Substitutions in an antibody Fv against a Nocardiaceae EthD domain-containing protein

A helical arginine stood out at the site on this Nocardiaceae EthD domain-containing protein: the starting antibody met it with tyrosines from both chains and an aspartate.

Target: MITLTMLLTKRDDLTDEEFRRYYEERHVPLVARLVKARPVSYVRHHRLDNDLARRLATGRGDTVDKETTAITHITFATRTDAEHLIEAMLEPSVREALAADEGRFIAEGGIRWLTTGDPDDDSPS

Starting Fv: VH: EVQLVESGGGLVQPGGSLRLSCATSGFTFSRYIMSWVRQAPGKGLVWIGEVSPDGSKTNYTPSLKDQFTISRDNAKNTLYLQMNSLRAEDTAVYYCTREMIYGSDDPDSTTSYWGQGTLVTVSS VL: DIQMTQSPSSLSASVGDRVTITCRASQDIYDYLNWYQQKPGKAPKLLIYYADELASGVPSRFSGSGSGTDFTFTISSLQPEDIATYYCQQDLYDPWTFGQGTKLEIK

Backbone model:
């Protein structure tokens, strides 16, 4: 399986809860209507306001990430399926709608992308 | 209590300039996107533009961009509209608006607020 | 710019009637549609946002529905204080645009 991961930074003027509600209640439904490809999973992880990571990081001498508001995973069975979703998201009318809505809750430059998975599944078709 | 009070309207000659102010109170001004909307007499509503909470970013209706400038002073809780090269078709009531914050637990944040408006008349 | 077209331009109805106003967007705005009420001599007031969500303090006789390009605003039982002009407005694409308005009168 291959996973596309988004690291999202909220607009400074929003609270974590305002970001989460906009994302889940407005942006996710928009994506569901725009993007016809169906990944194996589409999962959002919202940062929590607790001390768990801080206690562990302090005890180890590590740092806590303060920038990332949410992590989103989009998982595909195959590289070909991932390529189809990317093409769908980059279609000009789809990209325009997504960009307009992202500006309502995500900071400028606040989306960072990476891919993960088994290297054996990352074969060009 | 949320209050938005526009001022600075009046009679101005074609080609003239005017600066409108919107004094605000009863809320944390620096949390909200602020906007200007106008309404010509007997006509509908036209969005002019908006300014981000910290004042760093503005968006305008494209046909109005060269004529109007929106700014804010968060220390004074005041929104501004600078209007230049005014024409007869700019005659309208000008409203200051506070945009809603979707997803807030505060009912006050999950609605928009509008001032009473200030009339600008552009006439010889 | 997205054009917003309301129908009808005006209507008259009796107290207690169900009133329906429609709004059409020139392109897909998904659920990003708001409804405003403007009473004579007053500033507009937000009634409905995100197609069907009631703004704070708005009576439940007001409702919205629709998605995409076609939207409906409904007053379930018209009251005398509902005399106003009603506007739809899209807030997905810049610039935000309003419908031309629908003037509602009581018979």
């Amino acid at each position: 399986m291959i996973t596309l991961t988004m690291l999202l930074t909220k607009r400074d003027d929003l609270t974590d809860e305002e970001f989460r509600r906009y994302y889940e209640e407005r942006h996710v439904p928009l994506v569901a209507r725009l993007v016809k490809a169906r990944p194996v999973s589409y999962v959002r992880h919202h940062r929590l306001d607790n001390d768990l990571a801080r206690r562990l990081a302090t005890g180890r001498g590590d740092t806590v990430d303060k920038e990332t508001t949410a992590i989103t995973h989009i998982t595909f069975a195959t590289r070909t399926d991932a390529e189809h979703l990317i093409e769908a998201m980059l279609e000009p009318s789809v990209r325009e709608a997504l960009a307009a809505d992202e500006g309502r809750f995500i900071a400028e430059g606040g989306i960072r992308w990476l891919t993960t998975g088994d290297p054996d599944d990352d074969s060009p078709s | 209590e949320v209050q938005l009070v526009e001022s600075g309207g009046g009679l101005v000659q074609p080609g003239g300039s005017l600066r409108l102010s919107c004094a605000t109170s009863g809320f944390t001004f620096s949390r909200y996107i602020m906007s200007w909307v106008r309404q010509a007499p007997g006509k509908g509503l036209v969005w002019i533009g908006e300014v981000s909470p910290d004042g760093s970013k503005t968006n305008y209706t494209p046909s109005l961009k060269d004529q109007f400038t929106i700014s804010r002073d968060n220390a004074k809780n005041t929104l501004y509209l600078q209007m230049n090269s005014l024409r007869a078709e700019d005659t309208a009531v000008y409203y200051c608006t506070r945009e809603m914050i979707y997803g807030s637990d505060d009912p006050d944040s999950t609605t928009s607020y509008w001032g009473q408006g200030t009339l600008v008349t552009v006439s010889s | 710019d997205i054009q917003m077209t309301q129908s009808p331009s005006s209507l008259s109805a009796s107290v207690g009637d169900r009133v329906t106003i429609t709004c059409r967007a020139s392109q897909d705005i998904y659920d990003y549609l708001n409804w405003y009420q403007q009473k004579p001599g007053k500033a507009p007031k937000l009634l409905i946002y995100y197609a069907d969500e009631l703004a704070s303090g708005v009576p439940s006789r007001f409702s919205g529905s629709g998605s995409g390009t076609d939207f409906t605003f409904t007053i379930s039982s018209l009251q005398p204080e509902d005399i106003a002009t009603y506007y739809c407005q899209q807030d997905l694409y810049d610039p935000w645009t309003f419908g031309q308005g629908t003037k509602l009168e009581i018979k």

All structures and effects on binding were computed by prediction, not measured. HC and LC mark the antibody's heavy and light chains, each numbered sequentially; unmarked residues belong to the target. Each mutant was made from and compared with the template, the best design up to that point.

(1) HC Ile33, which grazed Arg11, was changed to Leu, and LC Tyr93, which rested on Glu96, Ala97 and Ala100, to Phe. The ranking was essentially unchanged, and the template stayed. The leucine still grazed Arg11 and the phenylalanine lost only Ala100, suggesting that the hydroxyl mattered little.

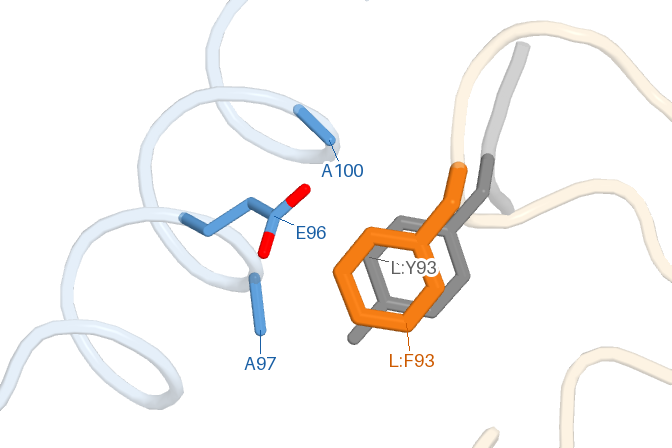
LC Tyr93 to Phe beside Glu96, Ala97 and Ala100, with the old side chain gray, the new one orange and target residues blue. Dashes in these pictures mark polar contacts in a single prediction; only those that persist from model to model count as bonds in the text.

(2) HC Pro53 to Leu was paired with HC Tyr102 to Gln. The proline lay against Asp13; the tyrosine contacted Tyr22, Glu25 and Arg26, hydrogen-bonding to Glu25. The mutant ranked far lower, with no reliable binding mode. Glutamine may have offered too little nonpolar surface, though the proline's loss could also be responsible.

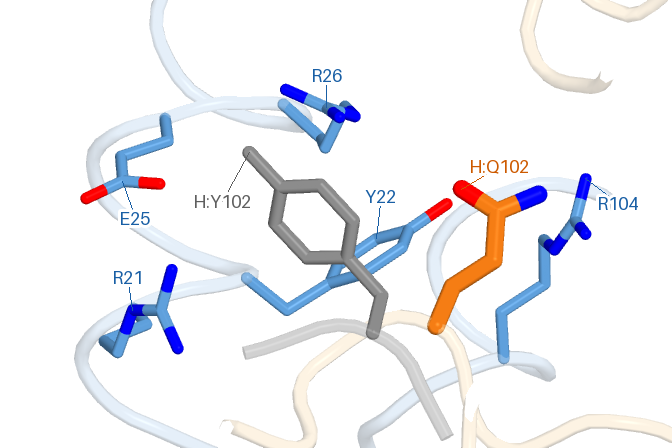
HC Tyr102 to Gln near Arg21, Tyr22, Glu25, Arg26 and Arg104.

(3) HC Tyr102 went to Leu, and LC Tyr30, which covered Leu30, Leu34 and Ala97, to Phe. Predicted affinity rose, and this became the template. The leucine settled against Tyr22 and Arg104, the phenylalanine added Arg33, and HC Arg31 gained a hydrogen bond to the Asp13 backbone. A less polar ring plausibly suited the leucine-rich patch, but neither substitution was tested alone.

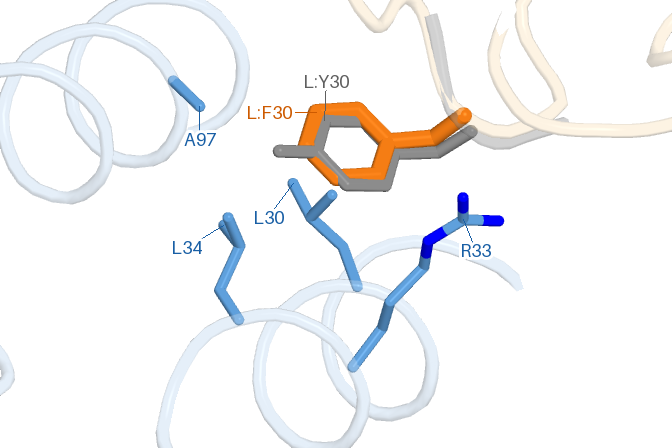
LC Tyr30 to Phe with Leu30, Arg33, Leu34 and Ala97.

(4) HC Ile101, lying against Glu18, became Leu, while HC Leu102, against Tyr22 and Arg104, reverted to Tyr. The mutant underperformed badly in silico, and its placement was uncertain. Since the starting design accommodated that tyrosine, suspicion fell on HC Leu101, whose different branching might disturb CDR-H3.

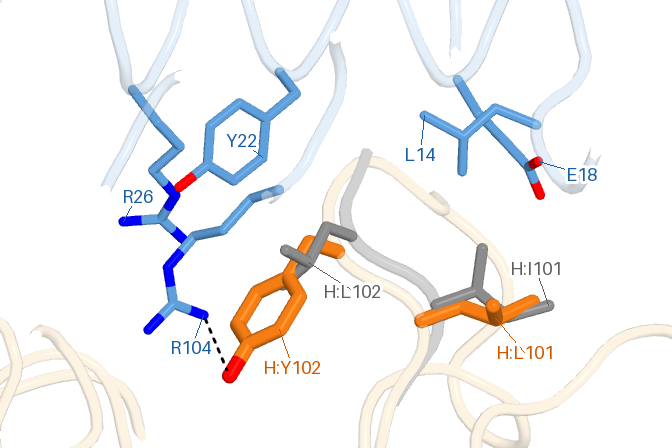
HC Ile101 to Leu and Leu102 to Tyr near Leu14, Glu18, Tyr22, Arg26 and Arg104.

(5) The substitutions were LC Tyr49 to Leu, LC Leu92 to Phe and LC Tyr93 to Thr. The old residues respectively brushed Arg26, touched Ala100 and Asp101, and spanned Glu96, Ala97 and Ala100. Predicted affinity fell. The phenylalanine reached Ala97 and Ala100, but the leucine and threonine made no lasting contact. Threonine was probably too short to cover that helix face.

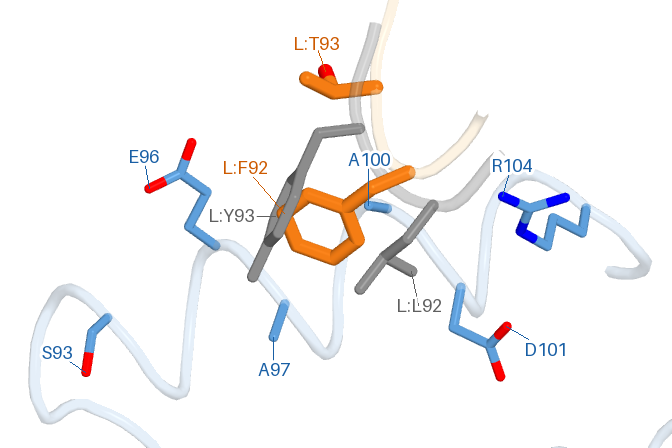
LC Leu92 to Phe and Tyr93 to Thr beside Glu96, Ala97, Ala100 and Asp101.

(6) Along the same helix, LC Leu92 went to Tyr and LC Tyr93 to Lys. A steep drop in rank followed, with no dependable pose. Tyrosine may have crowded the first position, while flexible lysine may have replaced a flat ring poorly despite the nearby Glu96.

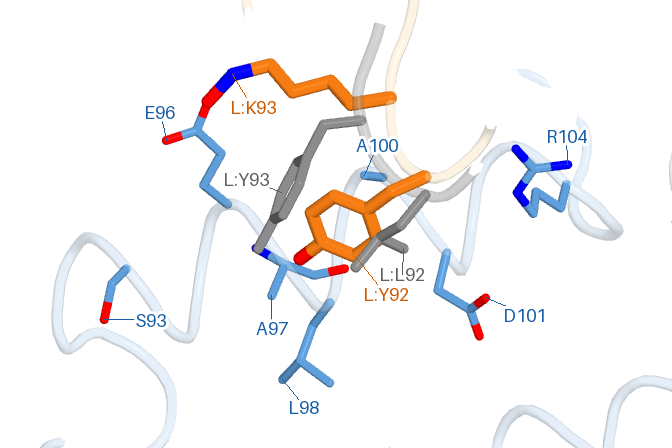
LC Leu92 to Tyr and Tyr93 to Lys near Glu96, Ala97, Ala100 and Asp101.

(7) HC Gly103, whose backbone hydrogen-bonded to Arg21, became Arg, and LC Tyr50, lying on Arg26, became Gln. This mutant ranked lower. The glutamine still touched Arg26. The arginine kept the backbone bond and formed a salt bridge with Glu25, but sat close to Arg26, while HC Leu102 lost Arg104. Charge repulsion or the missing ring may have outweighed the new contacts.

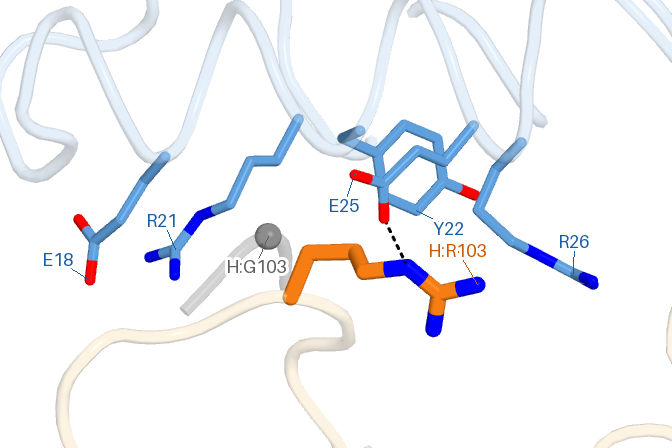
HC Gly103 to Arg among Glu18, Arg21, Tyr22, Glu25 and Arg26.

(8) HC Arg31, which bonded to Glu18 and the Asp13 backbone, was changed to His, and LC Phe30, on the Leu30 patch, back to Tyr. Predicted affinity fell sharply, and no trustworthy pose emerged. The tyrosine had been tolerated initially, so shorter, mostly neutral histidine was the likelier cause.

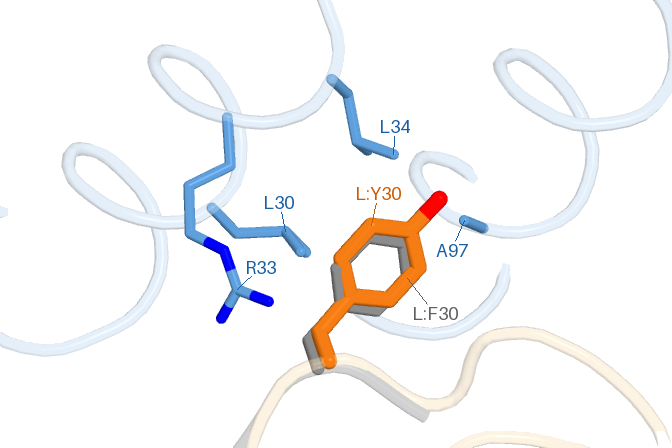
LC Phe30 to Tyr with Leu30, Arg33, Leu34 and Ala97.

(9) HC Arg31 to Asn was combined with HC Pro53 to Leu and LC Asp91 to Tyr. The arginine and proline faced Asp13, the former also pairing with Glu18; the aspartate's backbone bonded to Arg104. The mutant ranked far below the template. It docked differently, with both new HC residues on Arg21 and the tyrosine disengaged, perhaps because charges that oriented the Fv were gone.

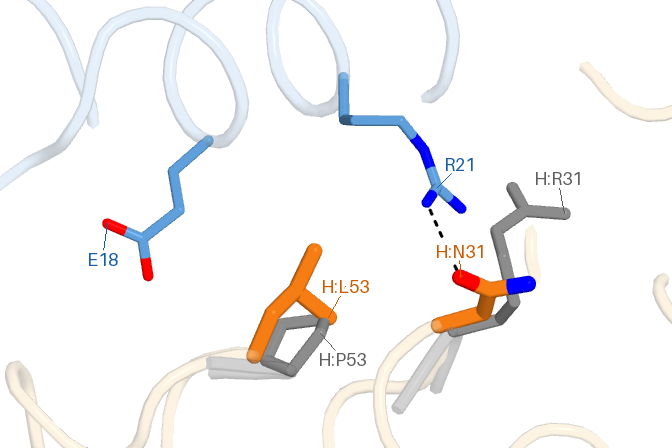
HC Arg31 to Asn and Pro53 to Leu near Glu18 and Arg21, with the old binder laid onto the new pose.

(10) HC Ile33, at the edge of Arg11, again became Leu, and HC Leu102, against Tyr22 and Arg104, became Gly. In silico, the pair greatly underperformed and gave no convincing pose. HC Leu33 had appeared harmless in mutant 1, implicating glycine, which removes packing surface and loosens a loop.

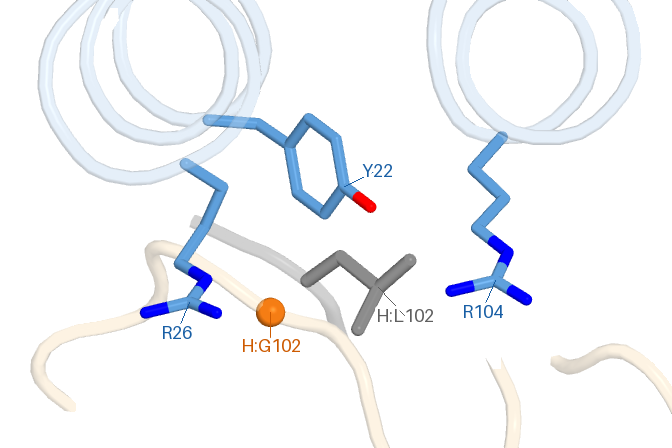
HC Leu102 to Gly near Tyr22, Arg26 and Arg104.

(11) HC Asp105, against Arg21, went to Tyr; LC Gln27, skimming Glu96, to Asn; and LC Trp96, skimming Arg104, to Asp. The rank dropped steeply, and the complex could not be placed with confidence. Losing an acid beside Arg21 may have hurt, as may losing a tryptophan at a position that typically supports chain pairing.

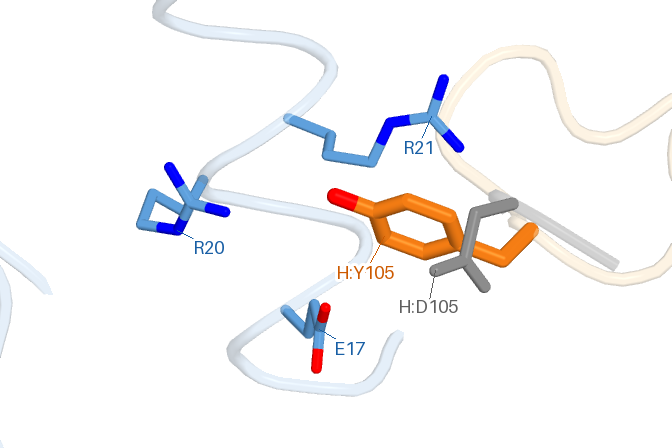
HC Asp105 to Tyr near Glu17, Arg20 and Arg21.

(12) HC Ile101, on Glu18, became Val; HC Leu102, on Tyr22 and Arg104, became Tyr; and LC Asp94, by then without stable contact, became Pro. The mutant outperformed the template in silico and replaced it. The pose shifted: valine met Arg11 and Asp13, tyrosine kept the leucine's partners, and proline reached Glu96. CDR-H2 gained hydrogen bonds to Glu108, while HC Arg31 released Asp13 and Glu18. Valine's retained beta-branching or a proline-stiffened CDR-L3 might explain the contrast with mutant 4.

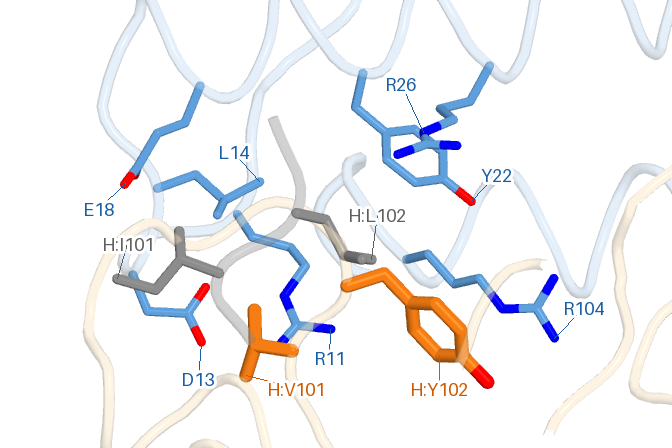
HC Ile101 to Val and Leu102 to Tyr with Arg11, Asp13, Glu18, Tyr22 and Arg104.

(13) HC Glu99, which had no consistent partner, went to Arg, and HC Ser104, which brushed Leu14 and Glu18, to Thr. The mutant ranked higher and was adopted as the template. The threonine hydrogen-bonded to Glu18, the HC Tyr102 backbone to Arg11, and LC Tyr50 to Tyr22; LC Asp31 paired with Arg26, and the Glu108 bonds disappeared. CDR-H3 may have seated better. The new arginine's contacts explained no gain, as it lay near the like-charged Arg104.

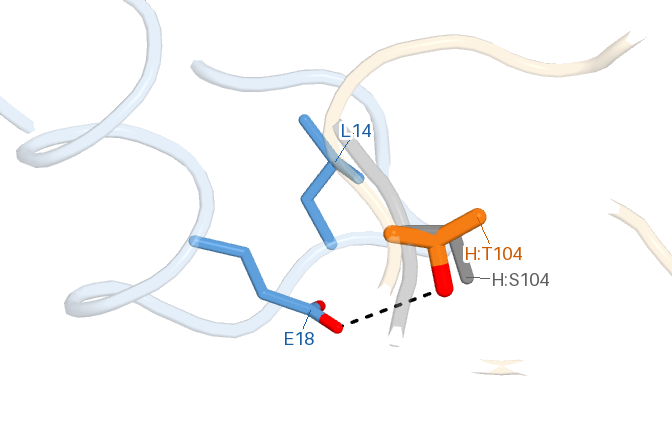
HC Ser104 to Thr beside Leu14 and Glu18.

(14) HC Ile33 to Phe and HC Asp54 to Ser altered residues with no persistent target contact. Predicted affinity dropped markedly. The phenylalanine grazed Gly103, and the serine and its neighbours bonded to Glu108, but HC Tyr102 lost its bond to Arg11 and LC Phe30 left Pro29. Peripheral gains apparently came at the expense of central contacts.

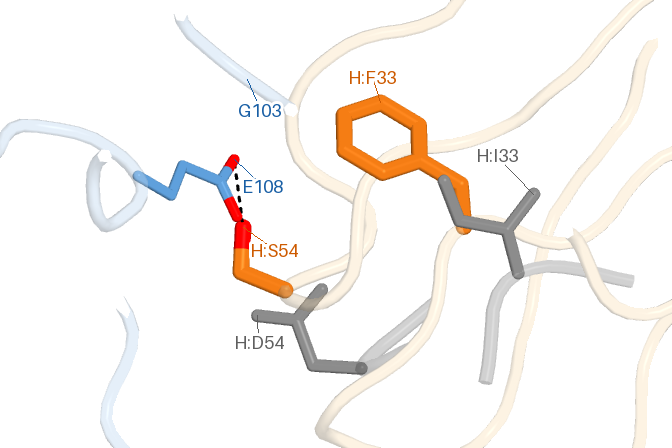
HC Ile33 to Phe and Asp54 to Ser with Gly103 and Glu108.

(15) HC Met100, off the interface, became Pro; HC Val101, just touching Arg11 and Asp13, became Leu; and HC Thr104, bonded to Glu18, became Ser. The combination ranked much lower. The leucine pressed on Arg11 and the proline stayed off the target, while the hydrogen bonds from HC positions 104 and 102 to Glu18 and Arg11 vanished. An altered loop shape was a plausible cause.

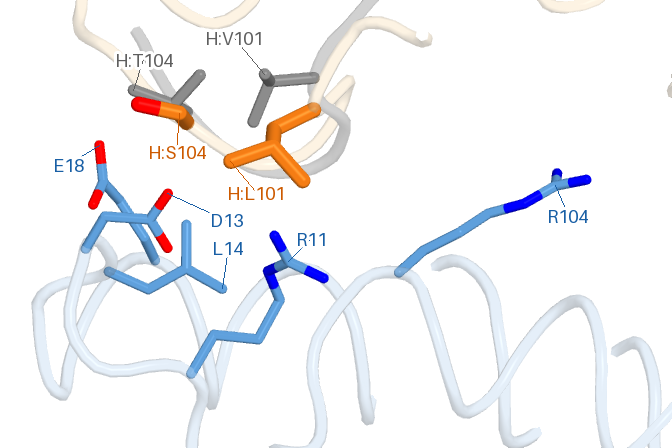
HC Val101 to Leu and Thr104 to Ser near Arg11, Asp13, Leu14 and Glu18.

(16) LC Phe30, covering Pro29, Leu30 and Arg33, went to Leu, and LC Tyr93, covering Ser93, Glu96 and Ala97, to Ile. The fall in predicted affinity was large. The leucine lost Pro29 and the isoleucine kept only Ala97, suggesting that these surfaces needed a ring's breadth as well as hydrophobicity.

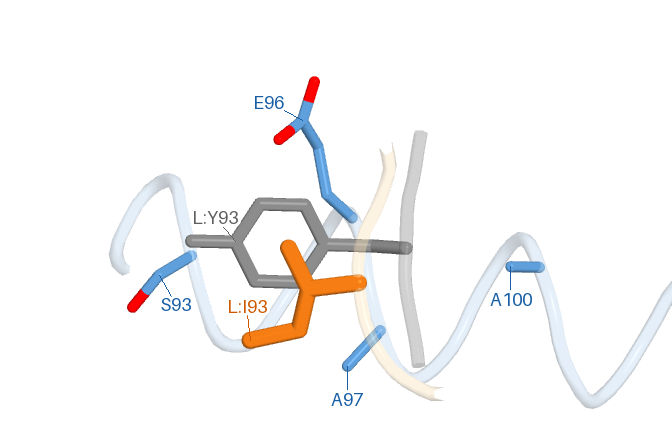
LC Tyr93 to Ile beside Ser93, Glu96, Ala97 and Ala100.

(17) LC Tyr50, which lay against Tyr22 and Arg26 and hydrogen-bonded to the former, became Asp, and LC Leu92, on Ala97, became Tyr. The mutant severely underperformed in silico, leaving its pose unresolved. Aspartate's charge may not have compensated for the lost ring, and LC Tyr92 had also accompanied the collapse of mutant 6.

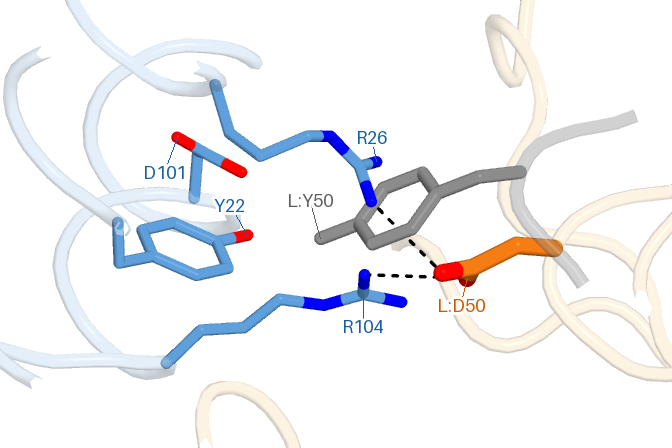
LC Tyr50 to Asp near Tyr22, Arg26, Asp101 and Arg104.

Mutant 13 was the best design overall, ranking far above the start with a confidently predicted interface. It carried HC Glu99 to Arg, HC Ile101 to Val, HC Ser104 to Thr, LC Tyr30 to Phe and LC Asp94 to Pro; HC position 102 had returned to Tyr.

Final Fv: VH: EVQLVESGGGLVQPGGSLRLSCATSGFTFSRYIMSWVRQAPGKGLVWIGEVSPDGSKTNYTPSLKDQFTISRDNAKNTLYLQMNSLRAEDTAVYYCTRRMVYGTDDPDSTTSYWGQGTLVTVSS VL: DIQMTQSPSSLSASVGDRVTITCRASQDIFDYLNWYQQKPGKAPKLLIYYADELASGVPSRFSGSGSGTDFTFTISSLQPEDIATYYCQQDLYPPWTFGQGTKLEIK

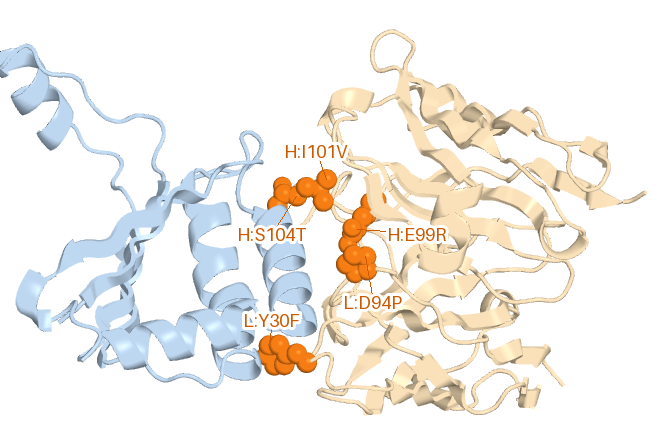
The whole final complex, with the target pale blue, the binder pale orange and side chains that differ from the start as orange spheres.

For this target, the predictions favored aromatic rings along the helices: LC Phe30 on Pro29, Leu30 and Arg33, LC Tyr32 at Asp101, LC Tyr50 on Tyr22 and Arg26, and Tyr or Phe at LC 93 over Glu96 and Ala97. Acids met the target's arginines, with LC Asp31 and LC Glu53 at Arg26, LC Asp28 at Arg33, LC Asp91 at Arg104 and HC Asp105 at Arg21. In CDR-H3, the preferred residues were a beta-branched one at 101, Tyr or Leu at 102, and Thr at 104 facing Glu18. Although substitutions were always tested in combination, the predictions argued against trading these rings for smaller side chains, enlarging LC Leu92, replacing HC Arg31 or HC Pro53, and placing Leu at HC 101, Gly or Gln at HC 102, or Arg at HC 103 beside the target's Arg26.